Q: The target is a DUF6457 domain-containing protein from Rothia: MTEKSPHDLELARQFLAQLADRLNLDPALIGQTMPHLLSMTKHVAHGVVRPAAPLAAFLVGYAAGQAPGQDADEQVEGVRAALEQVEILIDEYKERADG

The starting nanobody, numbered sequentially, is: QVQLVESGGGPVEAGGSLRLSCAASGRTRSIYRMAWFRQAPGKEREFLSVLFWRTDWESIADSVKGRFTMSRDPAKITVYLQMNGLKPEDTAVYYCAALVRPVVGGMRRPEPYDDWGQGTQVTVSS

This is the structural model for those sequences.
């Protein structure tokens, strides 16, 4: 899922920028958050279970979209704040499995 | 409660630099964000920068981007505001604030921040 060639990543960026445009979203949002989102989905897939990864990404985007803040920098702040909560929950899952 | 103590303010000539410090103590494990705000006489508190404690990621206000940089020393539980190219318009009381709840938005507003320092005066002369 996460070991993609540079060509694959560039194709993904082009597709997602066009999707953002169709959804009336600033393409800088996905451009600035893509590496962090990919890292998070990898951590969920391996640390919890693979089906949770795309659904966690949906919840991150949904939570950030509801937060106050209208410009792209504030939207990136929201995505990063939501991603942080995912990582904290993964850590809690690991500690329960160990304990 | 997190206790915050700012230092490093003072008079400085236009074009000069200052580095502000804010040391945190108390329940510091609760910190999600550290932020800098400032307040000039007769004005509302203005957001300058926020640092995500877990990831060491900084978001900074457009008005000071390129001149101000926030950083941290996690061993001392201290954040810094490096201020370069200071202008008389930067004259204000500078406040450090801590966010101890996991909020997703509103980090540029003062209301979510429960713990504040007393502030340090920066005075930029022409």
């Amino acid at each position: 899922m996460t070991e993609k060639s540079p060509h694959d990543l560039e194709l993904a960026r082009q597709f997602l920028a066009q999707l953002a445009d169709r959804l009336n979203l600033d393409p800088a949002l996905i451009g600035q958050t893509m590496p962090h989102l990919l890292s998070m989905t990898k951590h969920v897939a391996h640390g919890v279970v693979r089906p949770a990864a795309p659904l966690a990404a949906f919840l991150v985007g949904y939570a950030a979209g509801q937060a106050p803040g209208q410009d792209a920098d504030e939207q990136v702040e929201g995505v990063r704040a939501a991603l942080e909560q995912v990582e904290i929950l993964i850590d809690e899952y690991k500690e329960r499995a160990d304990g | 409660q997190v206790q915050l103590v700012e230092s490093g303010g003072g008079p400085v000539e236009a074009g000069g630099s200052l580095r502000l410090s804010c040391a945190a103590s108390g329940r510091t494990r609760s910190i999600y964000r550290m932020a800098w705000f400032r307040q000039a006489p007769g004005k509302e508190r203005e957001f300058l920068s926020v640092l995500f404690w877990r990831t060491d990621w900084e978001s900074i206000a457009d008005s000071v981007k390129g001149r101000f940089t926030m950083s941290r020393d996690p061993a001392k539980i201290t954040v810094y505001l490096q201020m370069n190219g200071l202008k008389p318009e930067d004259t204000a009381v500078y406040y450090c604030a801590a966010l101890v709840r996991p909020v997703v938005g509103g980090m540029r507003r003062p209301e979510p921040y429960d713990d504040w320092g007393q502030g340090t005066q920066v005075t930029v002369s022409s």

A: Every structure and binding change here is computed rather than measured, and reflects how a prediction rates each variant's interface.

Q: The first mutant swaps R33M, W57K and R108K into the nanobody. R33 and R108 form salt bridges with target E84 and E77 respectively, and W57 lies against target V76, E77 and R80. Would predicted binding suffer?

A: Yes, badly, and no reliable pose emerges. Losing a charge pair and an aromatic surface together may be too much.

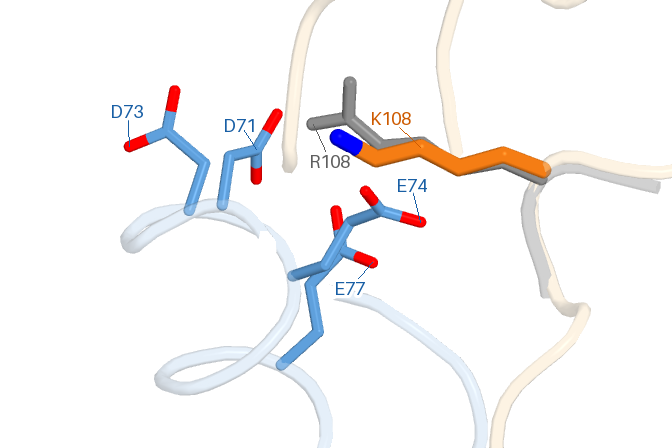
R108K overlaid on the baseline pose near target E74 and E77, with the old side chain gray, the new one orange and target residues blue. Here and below, any dashes link polar atoms that lie close in one sampled model; the text counts only contacts that most of the models share.

Q: Compare F52L, S59M and R109N with the baseline. F52 rests on target E77, R80 and A81, S59 hydrogen-bonds to E77, and R109 grazes P68. Which is predicted to bind more tightly?

A: The baseline, by far. The mutant has no dependable placement, perhaps because it gives up both a ring and a hydroxyl at target E77.

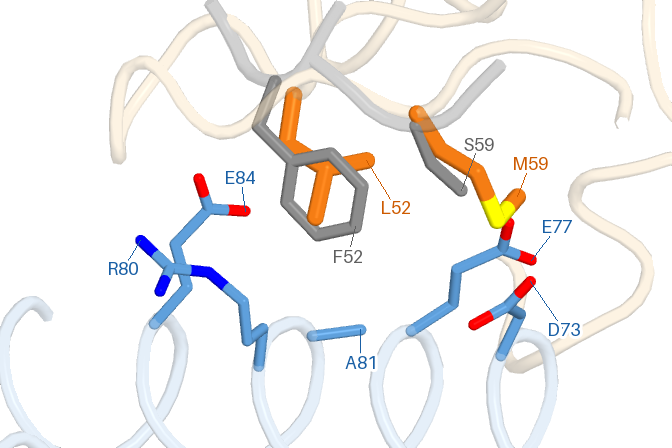
F52L and S59M overlaid on the baseline pose near target E77, R80 and A81.

Q: R54 lies along target E84 and I88 and pairs with D91, while G105 brushes target A67 and P68. Characterise the predicted outcome of R54I with G105R.

A: Severely impaired binding, with no convincing pose. Isoleucine cannot pair with an aspartate, and arginine may crowd the target's loop.

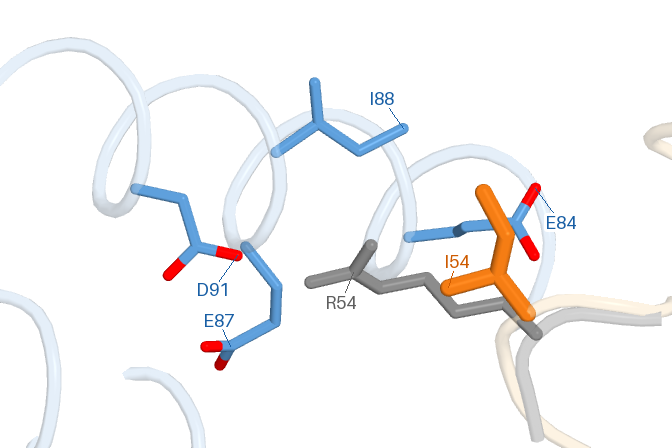
R54I overlaid on the baseline pose near target E84, I88 and D91.

Q: Assume R29S, W57F and V104I are introduced. R29 makes no lasting contact, W57 covers target V76, E77 and R80, and V104 touches G78. Is binding predicted to drop?

A: No, it's predicted to rise, and this becomes the baseline. S29 stays clear, F57 keeps the same partners, and I104 adds target A81 and A82. Extra nonpolar packing on these small residues plausibly helps, though no swap is isolated.

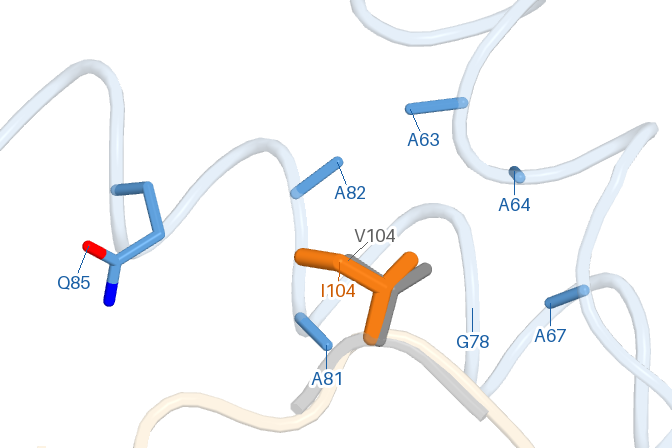
V104I near target G78, A81 and A82.

Q: What is the expected outcome of F52Y with R109D? F52 sits on target E77, R80 and A81, and R109 skims P68.

A: Probably much weaker binding, with no settled pose. The added hydroxyl may fit poorly, or the new negative charge may be repelled by this acidic face.

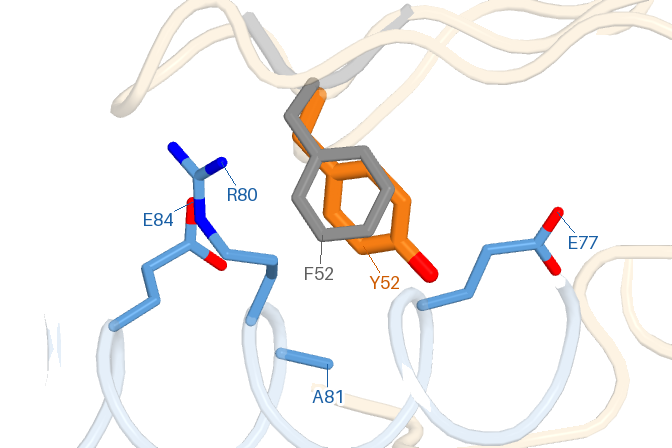
F52Y overlaid on the baseline pose near target E77, R80 and A81.

Q: If F52I and G105L were made, replacing the ring on target A81 and the glycine beside target A67 and P68, would predicted binding suffer?

A: Yes, heavily, and the pose is uncertain. A branched chain may substitute poorly for a flat ring, and leucine may need room that glycine doesn't.

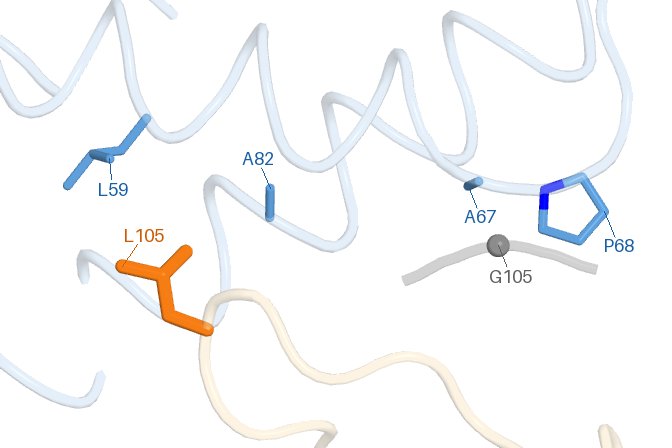
G105L overlaid on the baseline pose near target A67 and P68.

Q: R33 pairs with target E84, and R109 just reaches P68. Which is predicted to bind more tightly, the baseline or R33I with R109L?

A: The baseline. Neither new residue holds a contact. Binder Y32 and F52 pick up target E84, but F52 leaves E77 and binder K65 loses its salt bridge to D73. Those wider losses may explain the drop.

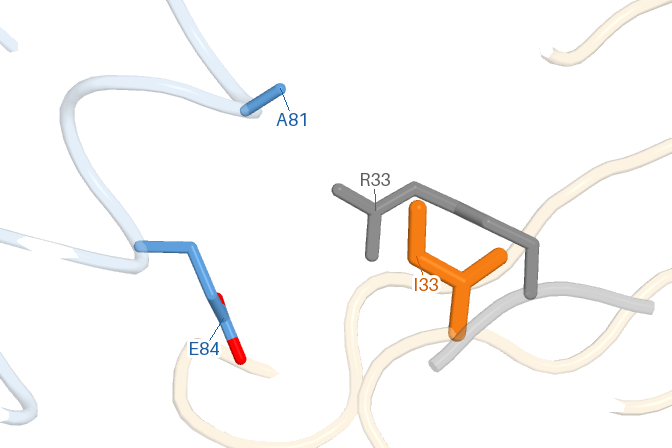
R33I near target A81 and E84.

Q: Characterise the predicted outcome of E58T, V103L and M107D. E58 has no regular partner, V103 grazes target A81, and M107 leans on E77.

A: Greatly impaired binding, without a trustworthy pose. Putting aspartate beside target E77 suggests charge repulsion.

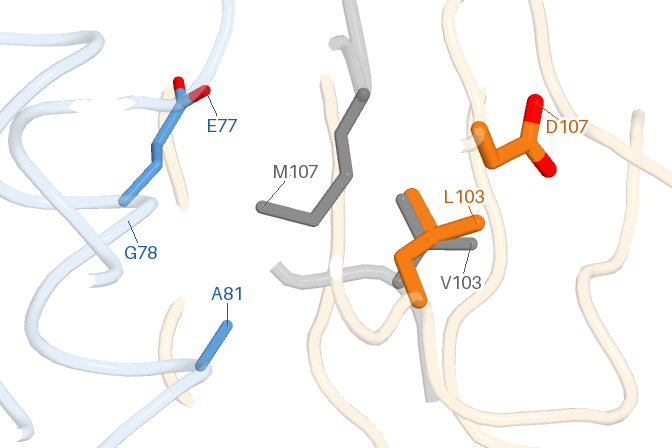
M107D and V103L overlaid on the baseline pose near target E77, G78 and A81.

Q: Assume F52Y and T55P are introduced. F52 contacts target E77, R80 and A81, and T55 brushes R80. Is binding predicted to drop?

A: Yes, steeply, with no clear docking. Tyrosine is again suspect, but proline could also distort CDR2.

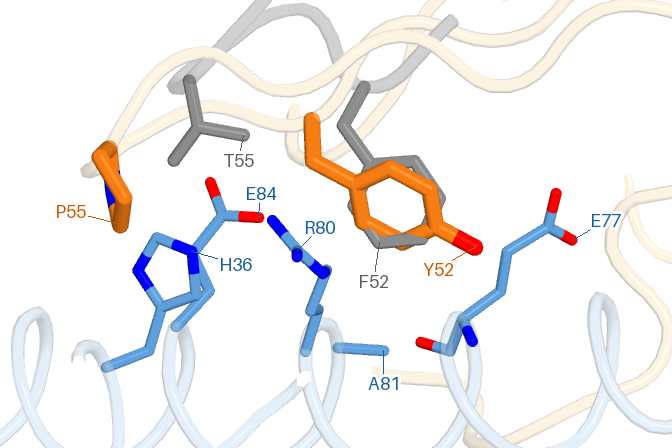
F52Y and T55P near target E77, R80 and A81.

Q: F57 covers target V76, E77 and R80, while R108 touches E74 and pairs with E77. What is expected from F57V with R108K?

A: Probably far weaker binding, and no firm pose. Valine offers less surface, and lysine keeps the charge but lacks arginine's broad hydrogen-bonding tip. Either could matter.

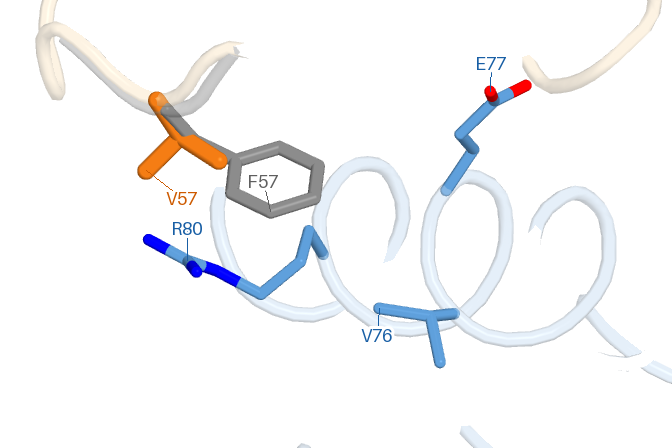
F57V overlaid on the baseline pose near target V76, E77 and R80.

Q: W53 has no stable contact, and I104 sits on target G78, A81 and A82. Would W53V with I104L hurt predicted binding?

A: No, it would hold about steady, and the baseline stays. V53 remains clear, while L104 trades target G78 for A63. Similar aliphatic chains seem to serve equally well there.

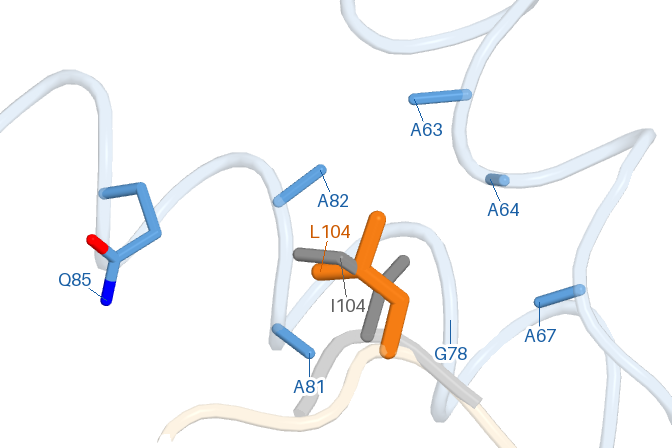
I104L near target A63, G78, A81 and A82.

Q: Compare Y32R plus R33Y with the baseline, where Y32 skims target E84, Q85 and I88, and R33 pairs with E84. Which is predicted to bind more tightly?

A: Neither; they look equivalent, so the baseline stands. R32 makes no lasting contact, Y33 grazes target A81 and E84, and binder I104 gains A63. The salt bridge appears dispensable in this combination.

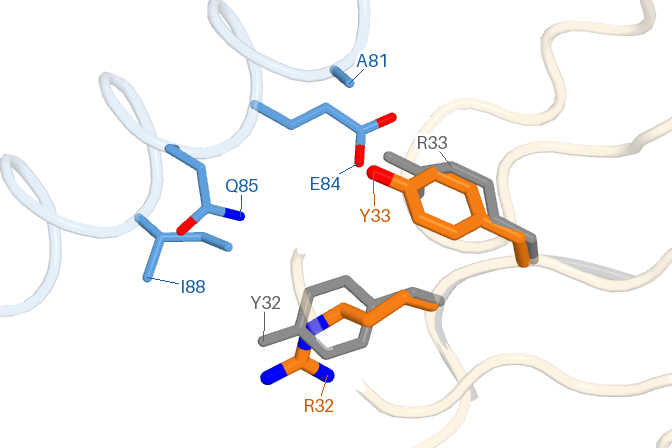
R33Y and Y32R near target A81, E84, Q85 and I88.

Q: V103 lightly touches target A81, and P112 has no regular partner. Characterise the predicted outcome of V103L with P112N.

A: Improved binding, and both swaps carry forward. The contacts are essentially unchanged and don't explain the gain.

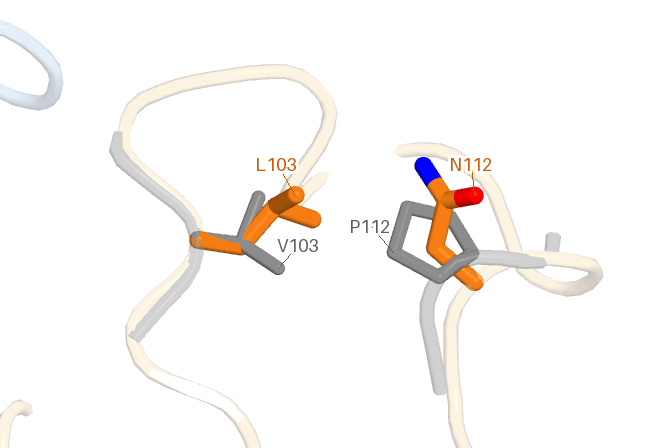
V103L and P112N, with no target residue close enough to draw.

Q: Assume M34L and M107L are introduced. M34 makes no consistent contact, and M107 rests against target E77. Is binding predicted to drop?

A: No, it's predicted to rise, giving a new baseline. L34 stays off the target and L107 only brushes E77, so added contact is not the explanation.

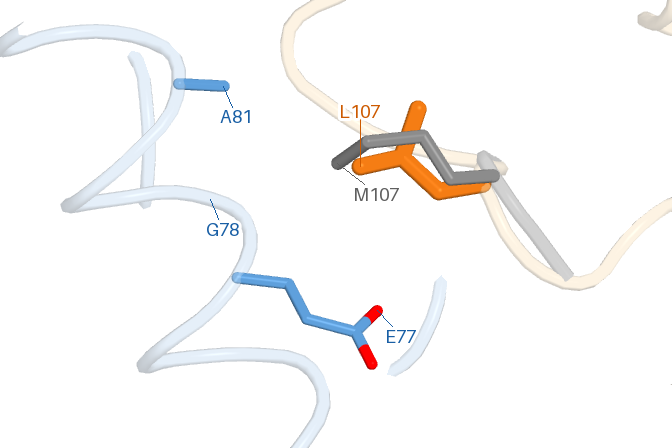
M107L near target E77, G78 and A81.

Q: What is expected from Y32L, F52Y and R108L? Y32 skims target E84, Q85 and I88, F52 lies on E77, R80 and A81, and R108 touches E74 and pairs with E77.

A: Probably sharply diminished binding. L32 meets target E84, Y52 hydrogen-bonds to E77, and L108 touches D73, E74 and E77. But the salt bridge at 108 goes, as does packing on E77 by binder F57 and S59. The new contacts apparently fail to compensate.

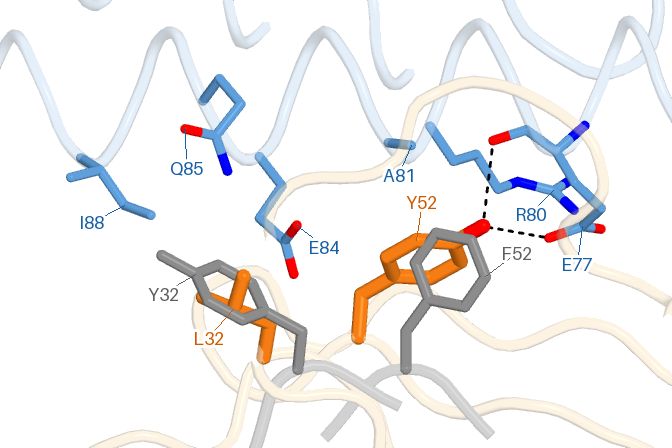
F52Y and Y32L near target E77, R80, A81 and E84.

Q: F52 and I104 share target A81, with F52 also on E77 and R80, and I104 on G78 and A82. Would F52W with I104Q hurt predicted binding?

A: Yes, greatly. W52 leaves target E77 and Q104 only grazes A81. The pose moves, gaining backbone hydrogen bonds to E77 but breaking binder R54's salt bridge and S59's hydrogen bond. A bigger ring and a polar chain may both suit these alanines poorly.

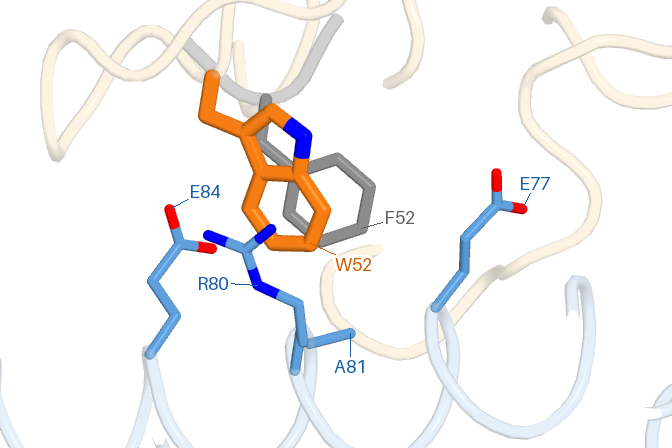
F52W near target E77, R80 and A81.

Q: R33 pairs with target E84, S59 hydrogen-bonds to E77, and P102 rests on Q85. Which is predicted to bind more tightly, the baseline or R33Y, S59N and P102L?

A: The baseline, by a wide margin. Y33 loses the salt bridge, N59 bonds to target E77 and the D73 backbone, and L102 keeps Q85. Binder I104 trades A81 for A63, and binder D62 nears the like-charged D71. Since R33Y was tolerated earlier, the other swaps are likelier causes.

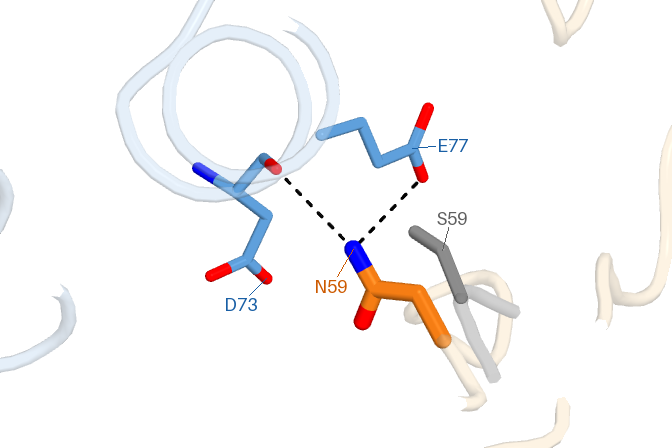
S59N near target D73 and E77.

Q: Characterise the predicted outcome of R54F with R108G. R54 pairs with target D91, and R108 with E77.

A: Severely impaired binding, with no credible pose. Removing both salt bridges probably leaves this acidic helix poorly anchored.

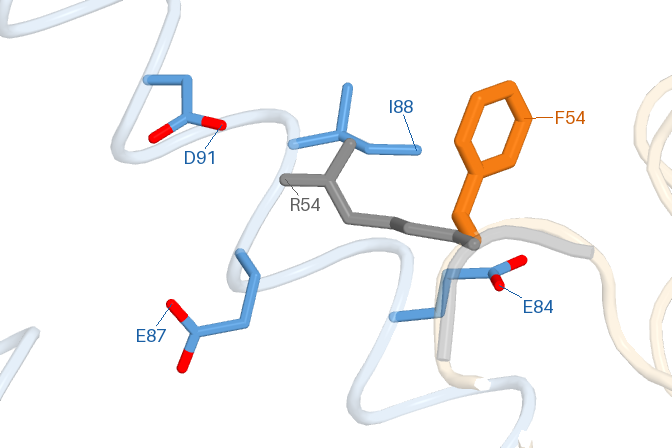
R54F overlaid on the baseline pose near target E84, I88 and D91.

Q: Assume R54M and I104F are introduced. R54 lies on target E84 and I88 and pairs with D91, and I104 covers G78, A81 and A82. Is binding predicted to drop?

A: Yes, and the baseline stays. M54 keeps the packing but loses target D91, while F104 trades G78 for A63 and Q85. The missing charge pair is a plausible cause, though the ring may contribute.

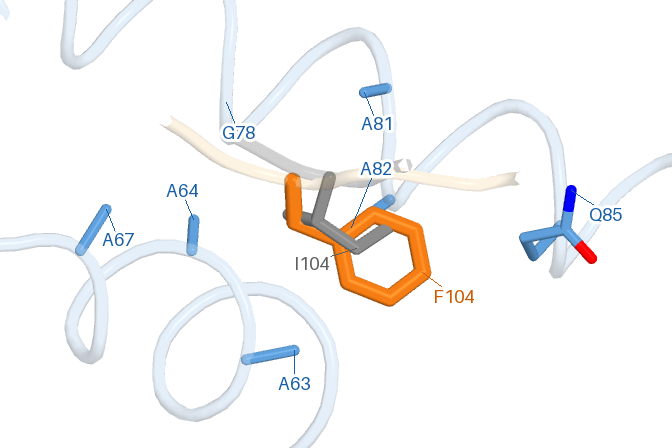
I104F near target A63, A81, A82 and Q85.

Q: Which design comes out best overall?

A: The one carrying R29S, M34L, W57F, V103L, V104I, M107L and P112N. It is predicted to bind far better than the start, with moderate confidence in its interface: QVQLVESGGGPVEAGGSLRLSCAASGRTSSIYRLAWFRQAPGKEREFLSVLFWRTDFESIADSVKGRFTMSRDPAKITVYLQMNGLKPEDTAVYYCAALVRPLIGGLRRPENYDDWGQGTQVTVSS

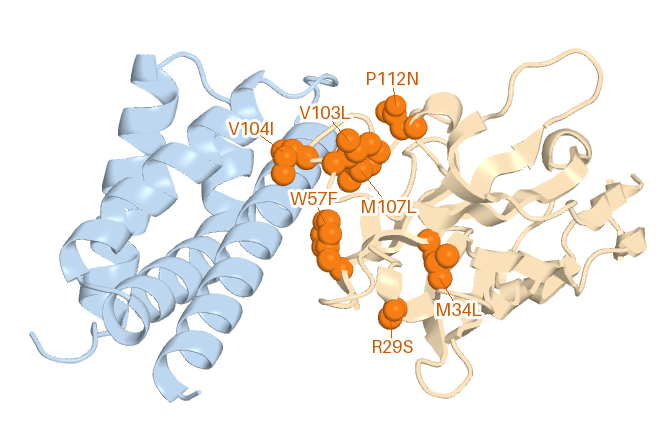
The final complex, with the target pale blue, the binder pale orange and changed side chains as orange spheres.

Q: What does this target want from a binder?

A: The predictions favor charge pairing and compact packing along the target helix from D73 to D91. On the binder, that means arginines at 54 and 108 for target D91 and E77, phenylalanine at 52 against E77, R80 and A81, an aromatic at 57, and serine at 59 bonding to E77. Isoleucine or leucine at 104 suits target A81 and A82. Binder K65 pairs with D73 but is never varied, and R33's pairing with E84 looks negotiable.

The predictions disfavor replacing F52, R54 or R108, adding acidic residues near target E77, and putting bulk at binder 105. Every mutant combines swaps, so these preferences are inferences from recurring patterns.